A nanobody against a YbjN domain-containing protein

The nanobody covers a largely hydrophobic surface of a YbjN domain-containing protein, where phenylalanine-rich strands lie beside a helical face with charged residues toward one end.

Target sequence: MEQFRTYFMFRGEDDQQIFSVRTFYDRSHQIDDKPQLLESVDDWNRRTLWPKVYTHTHDDGTVRLIGEAQMLIGMGVSLEHFVSSTVSWVRAAIEFDKWLVEQLGLEQEINEADKPEDDE

Starting nanobody: QVQLVESGGGLVQAGGSLRLSCTASGYTSNIVISAWYRQAPGKERELVAAILSGRRPLYADSVKGRFTISRDNTKNTVSLQMDSLKPEDTAVYYCNAINLFSKEKELIEFWGQGTQVTVSS

Numbering runs sequentially along each chain, with no antibody scheme applied. The target's strands present Phe4, Phe8, Phe10 and Phe19, and the helical face runs from Leu79 to Lys98. The binder's CDR1 and CDR2 cover the area around target Phe8, Phe82 and Val83, while CDR3 reaches Phe4, Val90, Ile94 and Asp97. All structures and binding effects are evaluated in silico, and none is measured. Each trial makes its substitutions in the parent, the best design so far.

Trial 1. In this run, p.Leu58Lys/p.Ser102Asp appears to compromise predicted binding severely. In CDR2, Lys58 keeps the leucine's contacts with target Leu79 and Phe82 and adds Phe10, bringing a charge into greasy surroundings. In CDR3, Ser102 lies against target Phe4, whereas Asp102 only grazes Gln3. Binder Leu100 also loses target Phe4 and Val90, and binder Lys103 loses Met1. Either new charge could be responsible, and the parent is kept.

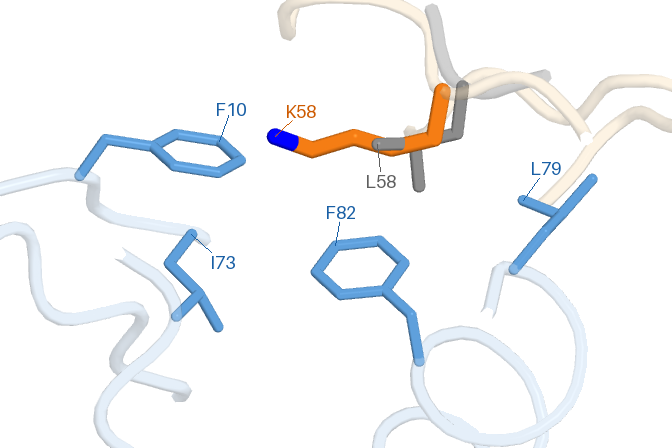
The p.Leu58Lys substitution with target Phe10, Leu79 and Phe82, showing the old side chain in gray, the new one in orange and target residues in blue. In every panel, a dashed line is a polar contact in that particular model; the text follows the consensus of the predictions, so the two can differ.

Trial 2. The p.Leu100Ile change is predicted to hurt binding. In CDR3, Leu100 bridges strand and helix by touching target Phe4, Val90 and Ile94. Isoleucine trades Ile94 for Thr6, and binder Lys103 loses target Met1. The two side chains are equally large and similarly hydrophobic, so shape is the likely difference. Leucine stays.

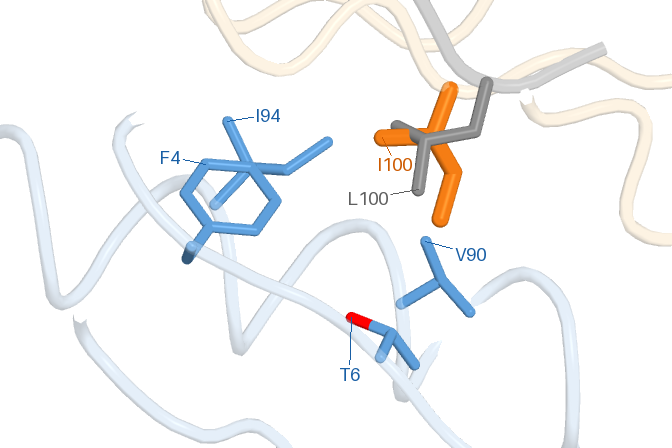
The p.Leu100Ile substitution with target Phe4, Thr6, Val90 and Ile94.

Trial 3. p.Arg56Pro probably improves binding, according to the model. Arg56 in CDR2 rests against target Phe10, while proline makes no lasting contact. The neighbouring binder Arg55 now engages target Phe8 and Phe10, although binder Leu52 lets go of Phe10. Proline restricts the backbone and may favor a loop shape that turns position 55 toward the rings. This design becomes the parent.

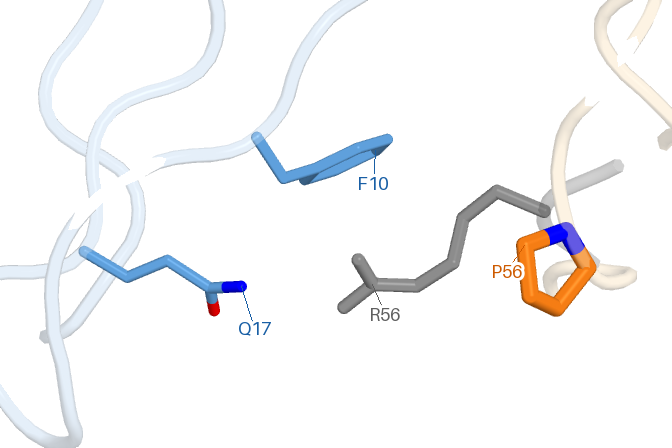
The p.Arg56Pro substitution with target Phe10 and Gln17.

Trial 4. Relative to the parent, p.Arg55Glu is expected to bind worse. Both side chains touch target Phe8 and Phe10, so the contacts alone do not explain the drop. Arginine can stack its flat, positive end on an aromatic ring, whereas a carboxylate is probably a poor partner for ring faces and costly to shield from water. The substitution is dropped.

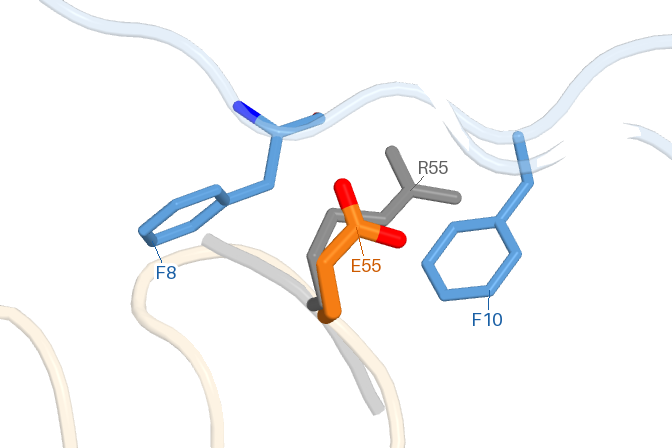
The p.Arg55Glu substitution with target Phe8 and Phe10.

Trial 5. If p.Lys105Met is made, predicted binding is likely to be poorer. Lys105 in CDR3 forms a salt bridge with target Asp97 and lies along Lys98, though it is also near the like charge of target Arg27. Methionine touches Asp97 and Lys98 but has no charge. The salt bridge seems to be worth more than relief from the repulsion, and lysine stays.

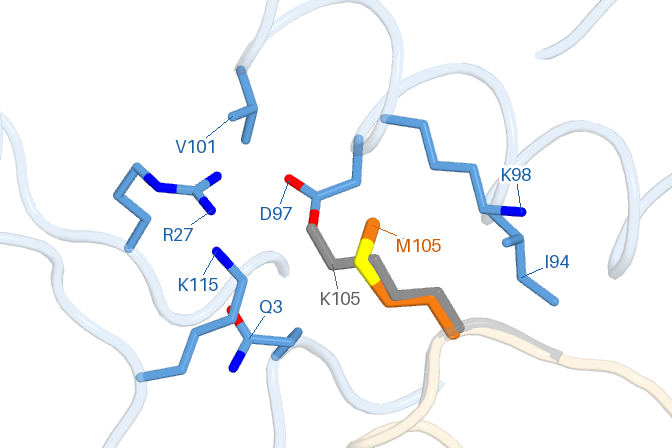
The p.Lys105Met substitution with target Arg27, Asp97 and Lys98 among the surrounding residues.

Trial 6. By the calculation, p.Ser53Ala appears to be neutral. Ser53 in CDR2 sits against target Phe8, and alanine only brushes that ring. Neither the hydroxyl nor this small contact seems to contribute much. The parent is unchanged.

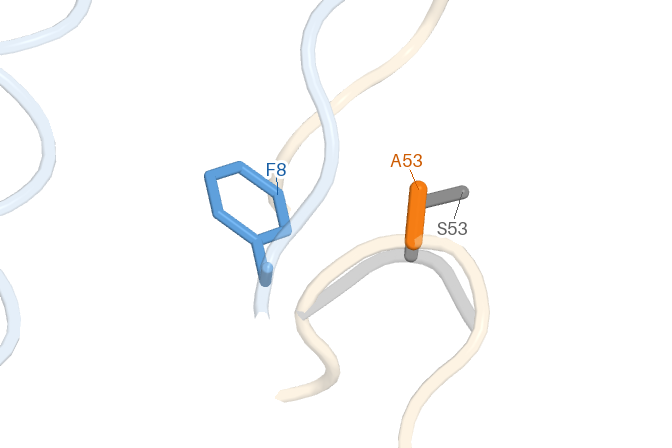
The p.Ser53Ala substitution with target Phe8.

Trial 7. The p.Ile98Leu change is modelled as neutral for binding. Ile98 in CDR3 is just within reach of target Val87, and leucine makes a fuller contact with it. The closer approach brings no evident gain, which suggests a peripheral position. Isoleucine is retained.

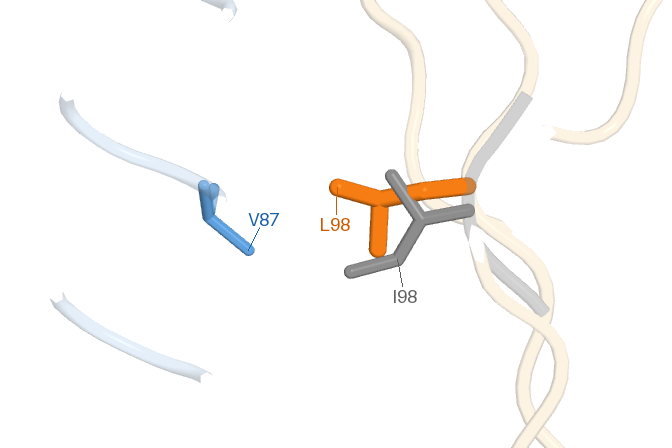
The p.Ile98Leu substitution with target Val87.

Trial 8. p.Leu58Phe probably impairs binding in the model. The ring keeps the leucine's contacts with target Leu79 and Phe82 and adds Phe10, while binder Lys105 picks up target Met1. The added contacts do not account for a loss. Lysine at position 58 also reached Phe10 in a design that fared poorly, so a larger side chain may crowd this spot. The parent stands.

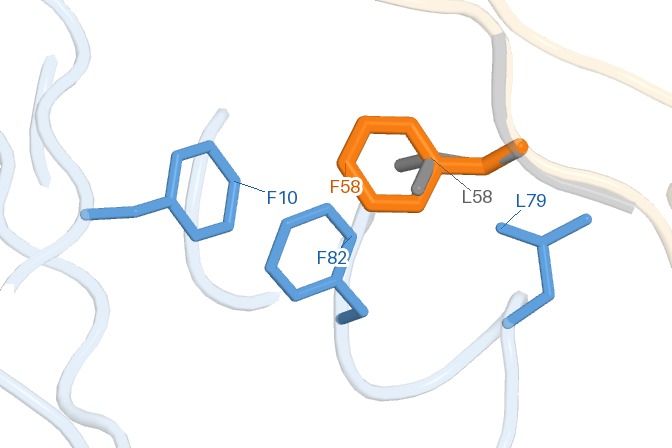
The p.Leu58Phe substitution with target Phe10, Leu79 and Phe82.

Trial 9. Compared with the parent, p.Leu52Phe is predicted to bind less well. Leu52 in CDR2 nestles among target Phe8, Phe19 and Phe82. Phenylalanine keeps these and extends to Val83 and Thr86 on the helix. A rigid ring may be too bulky for a space that leucine already fills, even though it touches more of the target. It is not carried forward.

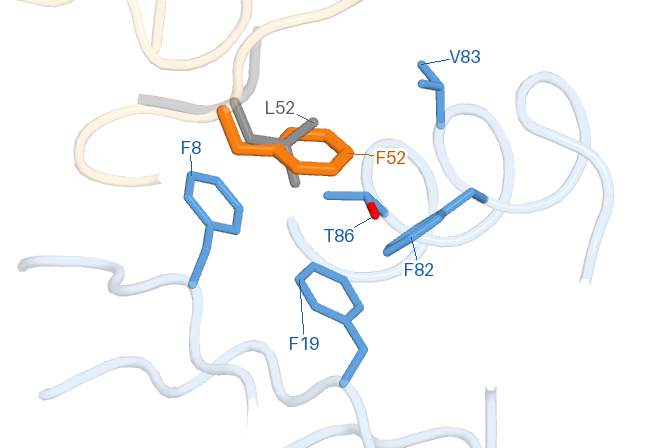
The p.Leu52Phe substitution with target Phe8, Phe19, Phe82, Val83 and Thr86.

Trial 10. With p.Ile33Tyr, computed binding is likely to be much poorer. Ile33 in CDR1 lightly touches target Val83, Thr86 and Val87, while tyrosine settles against Val83 alone. Binder Ile98 gains target Val87, but binder Leu100 loses Val90. The large ring may shift how the nanobody sits on the helix, so even a lightly contacting position can be short of room. Isoleucine stays.

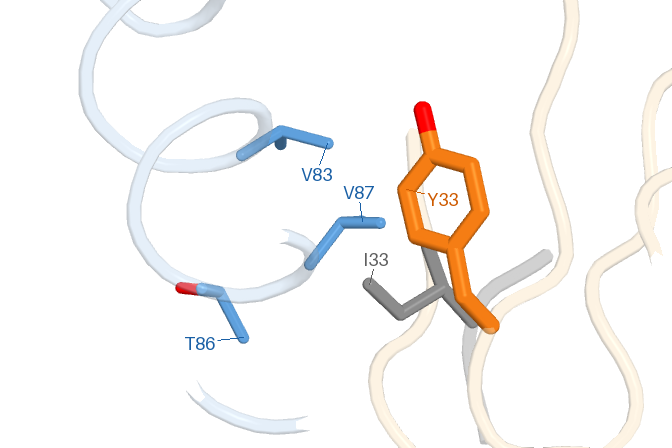
The p.Ile33Tyr substitution with target Val83, Thr86 and Val87.

Trial 11. In this run, p.Arg55Leu appears to boost predicted binding. Leucine keeps the arginine's contacts with target Phe8 and Phe10 and adds Met9 and Phe19, and binder Leu52 gains target Thr86. Together with the glutamate result, this suggests that the aromatic patch prefers an uncharged, hydrophobic partner that can be buried at little cost. This design is the new parent.

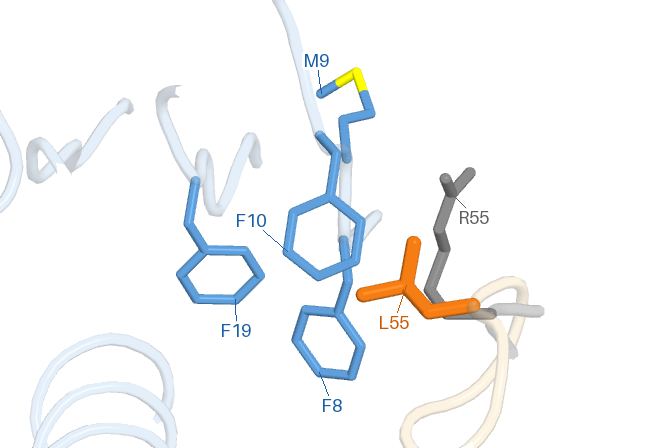
The p.Arg55Leu substitution with target Phe8, Met9, Phe10 and Phe19.

Trial 12. The p.Ile98Val change is expected to leave binding about the same. The shorter valine gives up the faint contact with target Val87, which binder Leu107 now touches. Isoleucine, leucine and valine all perform alike at position 98, so its contact seems dispensable. The parent is kept.

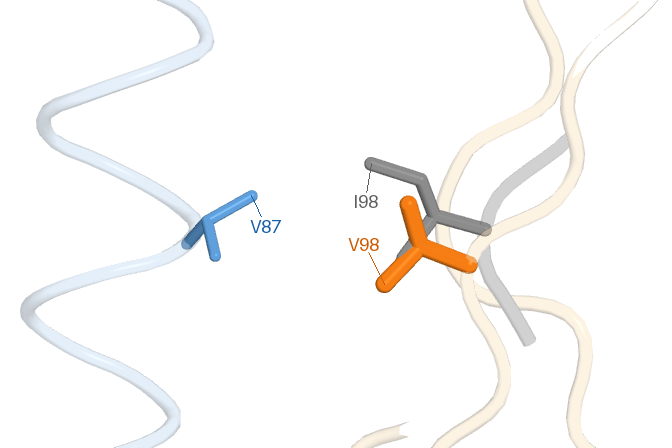
The p.Ile98Val substitution with target Val87.

Trial 13. p.Ser53Arg/p.Leu58Gln probably improves modelled binding. Where Ser53 only skims target Phe8, Arg53 forms a hydrogen bond to the backbone of target Thr6. Gln58 keeps target Phe82 and releases Leu79, and binder Pro56 comes against target Phe10. Glutamine is close to leucine in size and uncharged, and it may suit a partly exposed site. The gain cannot be assigned to either substitution alone, and both enter the parent.

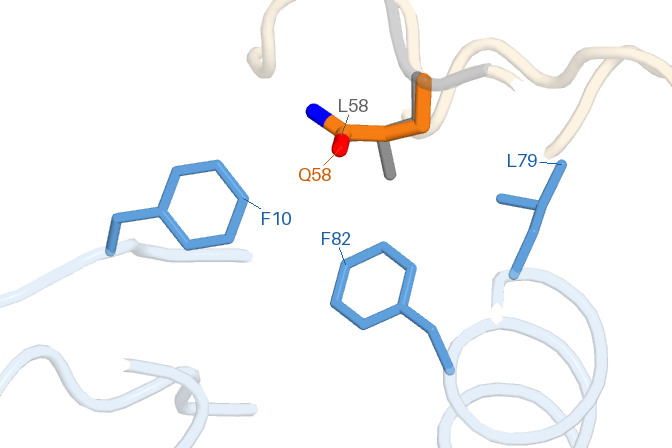
The p.Leu58Gln substitution with target Phe10, Leu79 and Phe82.

Trial 14. Relative to the parent, p.Arg53Met is predicted to bind about equally well. Methionine gives up the hydrogen bond to the target's Thr6 backbone and lies against Phe8 instead. That bond is therefore not essential to the previous gain. Either the new contact makes up for it, or position 53 matters little, as the alanine result also suggests. Arginine stays.

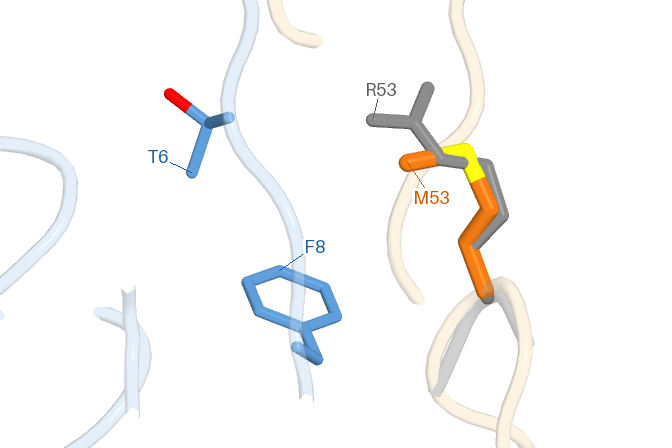
The p.Arg53Met substitution with target Thr6 and Phe8.

Trial 15. If p.Leu100Trp is made, binding is expected to be far poorer. Tryptophan still touches target Phe4 and Ile94 but loses Val90. Elsewhere, binder Ile33 loses target Thr86, binder Leu52 loses Phe19, and binder Ser102 loses a hydrogen bond to target Gln3. Losses in every CDR suggest that the indole props the interface open. As with isoleucine, the site seems to prefer leucine's shape, and the parent stands.

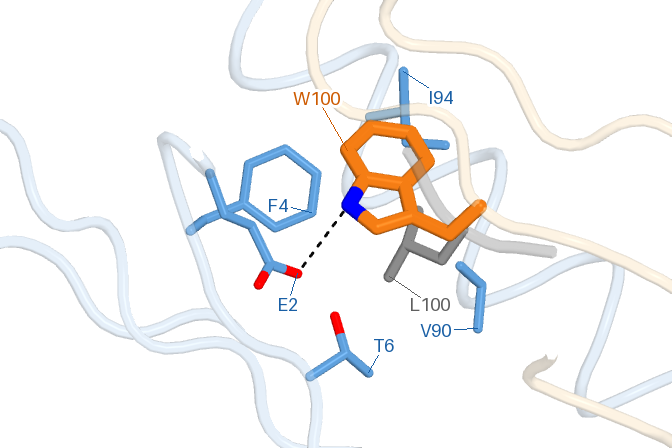
The p.Leu100Trp substitution with target Phe4, Thr6, Val90 and Ile94.

Trial 16. By the calculation, p.Glu106Leu appears to have little effect on binding. Glutamate and leucine at this CDR3 position both make only glancing contact with target Ile94. A hydrophobic side chain presumably earns little where it is hardly buried against the target. Glutamate is retained.

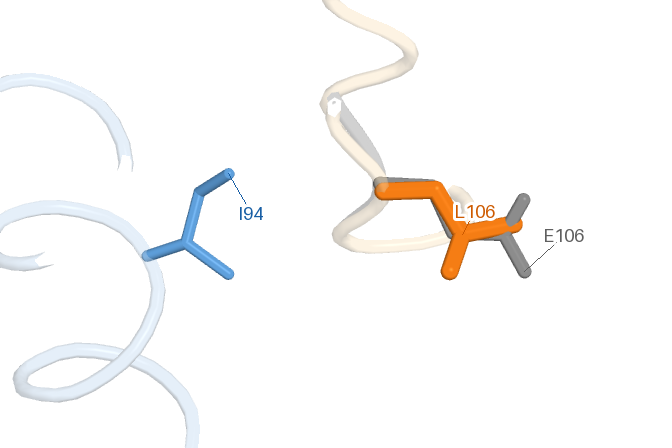
The p.Glu106Leu substitution with target Ile94.

Trial 17. The p.Leu52Gly change is predicted to hurt binding greatly. Leu52 touches target Phe8, Phe19, Phe82 and Thr86, and glycine holds none of them. Binder Leu55 gains target Phe82 but loses Met9, as if shifting toward the vacancy. In CDR3, Leu100 loses target Val90 and Ser102 loses its hydrogen bond to Gln3. The substitution probably leaves a cavity and loosens the loop, and it is dropped.

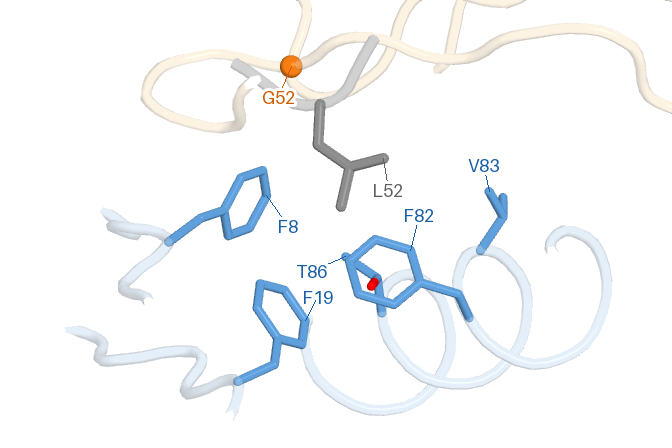
The p.Leu52Gly substitution with target Phe8, Phe19, Phe82, Val83 and Thr86.

Trial 18. p.Ile33Leu/p.Leu52Phe probably impairs binding by a wide margin in the model. Leu33 loses the isoleucine's contact with target Thr86 and only grazes Val83 and Val87. Phe52 keeps target Phe8, Phe82 and Thr86 but exchanges Phe19 for Val83. Binder Ile98 gains target Val87, while binder Ser102 loses its hydrogen bonds to target Gln3 and the Phe4 backbone. Phe52 alone was unfavorable in an earlier parent. The larger drop here hints that Leu33 adds to the problem, though it is never tested alone. Neither is kept.

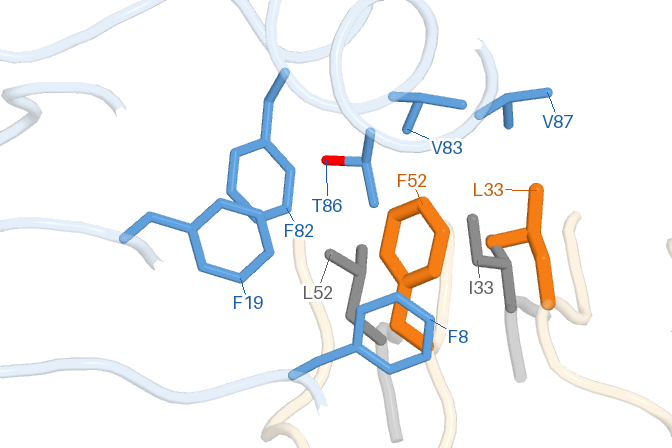
The p.Ile33Leu/p.Leu52Phe substitutions with target Phe8, Phe19, Phe82, Val83, Thr86 and Val87.

The best design is the one from trial 13, which carries p.Ser53Arg/p.Arg55Leu/p.Arg56Pro/p.Leu58Gln, all in CDR2. It is predicted to bind far better than the starting nanobody, and its interface is modelled with confidence.

Final nanobody: QVQLVESGGGLVQAGGSLRLSCTASGYTSNIVISAWYRQAPGKERELVAAILRGLPPQYADSVKGRFTISRDNTKNTVSLQMDSLKPEDTAVYYCNAINLFSKEKELIEFWGQGTQVTVSS

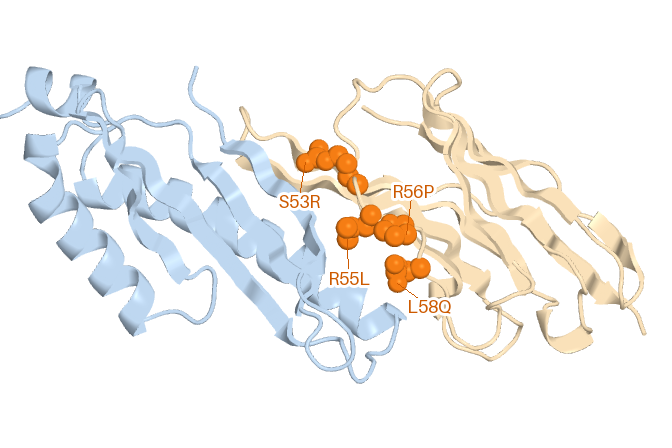
The final complex, with the target in pale blue, the binder in pale orange and the side chains that differ from the start as orange spheres.

For this target, the predictions favor medium-sized aliphatic side chains against the aromatic surface. Binder Leu52 fills the space among target Phe8, Phe19, Phe82 and Thr86, binder Leu55 covers Phe8, Met9, Phe10 and Phe19, and binder Leu100 joins Phe4 to Val90 and Ile94. Proline is favored at binder position 56, perhaps for loop shape, and isoleucine at 33 beside the helix. At the charged end, the predictions favor binder Lys105 paired with target Asp97. Binder Arg53 and Gln58 are favored as a pair, with methionine serving equally at 53, and positions 98 and 106 tolerate the changes tried. Binder Val32, Leu47, Ser102, Lys103 and Leu107 also contact the target, but none is varied alone.

The predictions argue against aromatic rings at binder positions 33, 52, 58 and 100, against emptying position 52, and against even the switch to isoleucine at 100. They also disfavor a charge at 55, especially a negative one, and the combination of Lys58 with Asp102. On this surface, a side chain's fit appears to matter more than how much of the target it touches.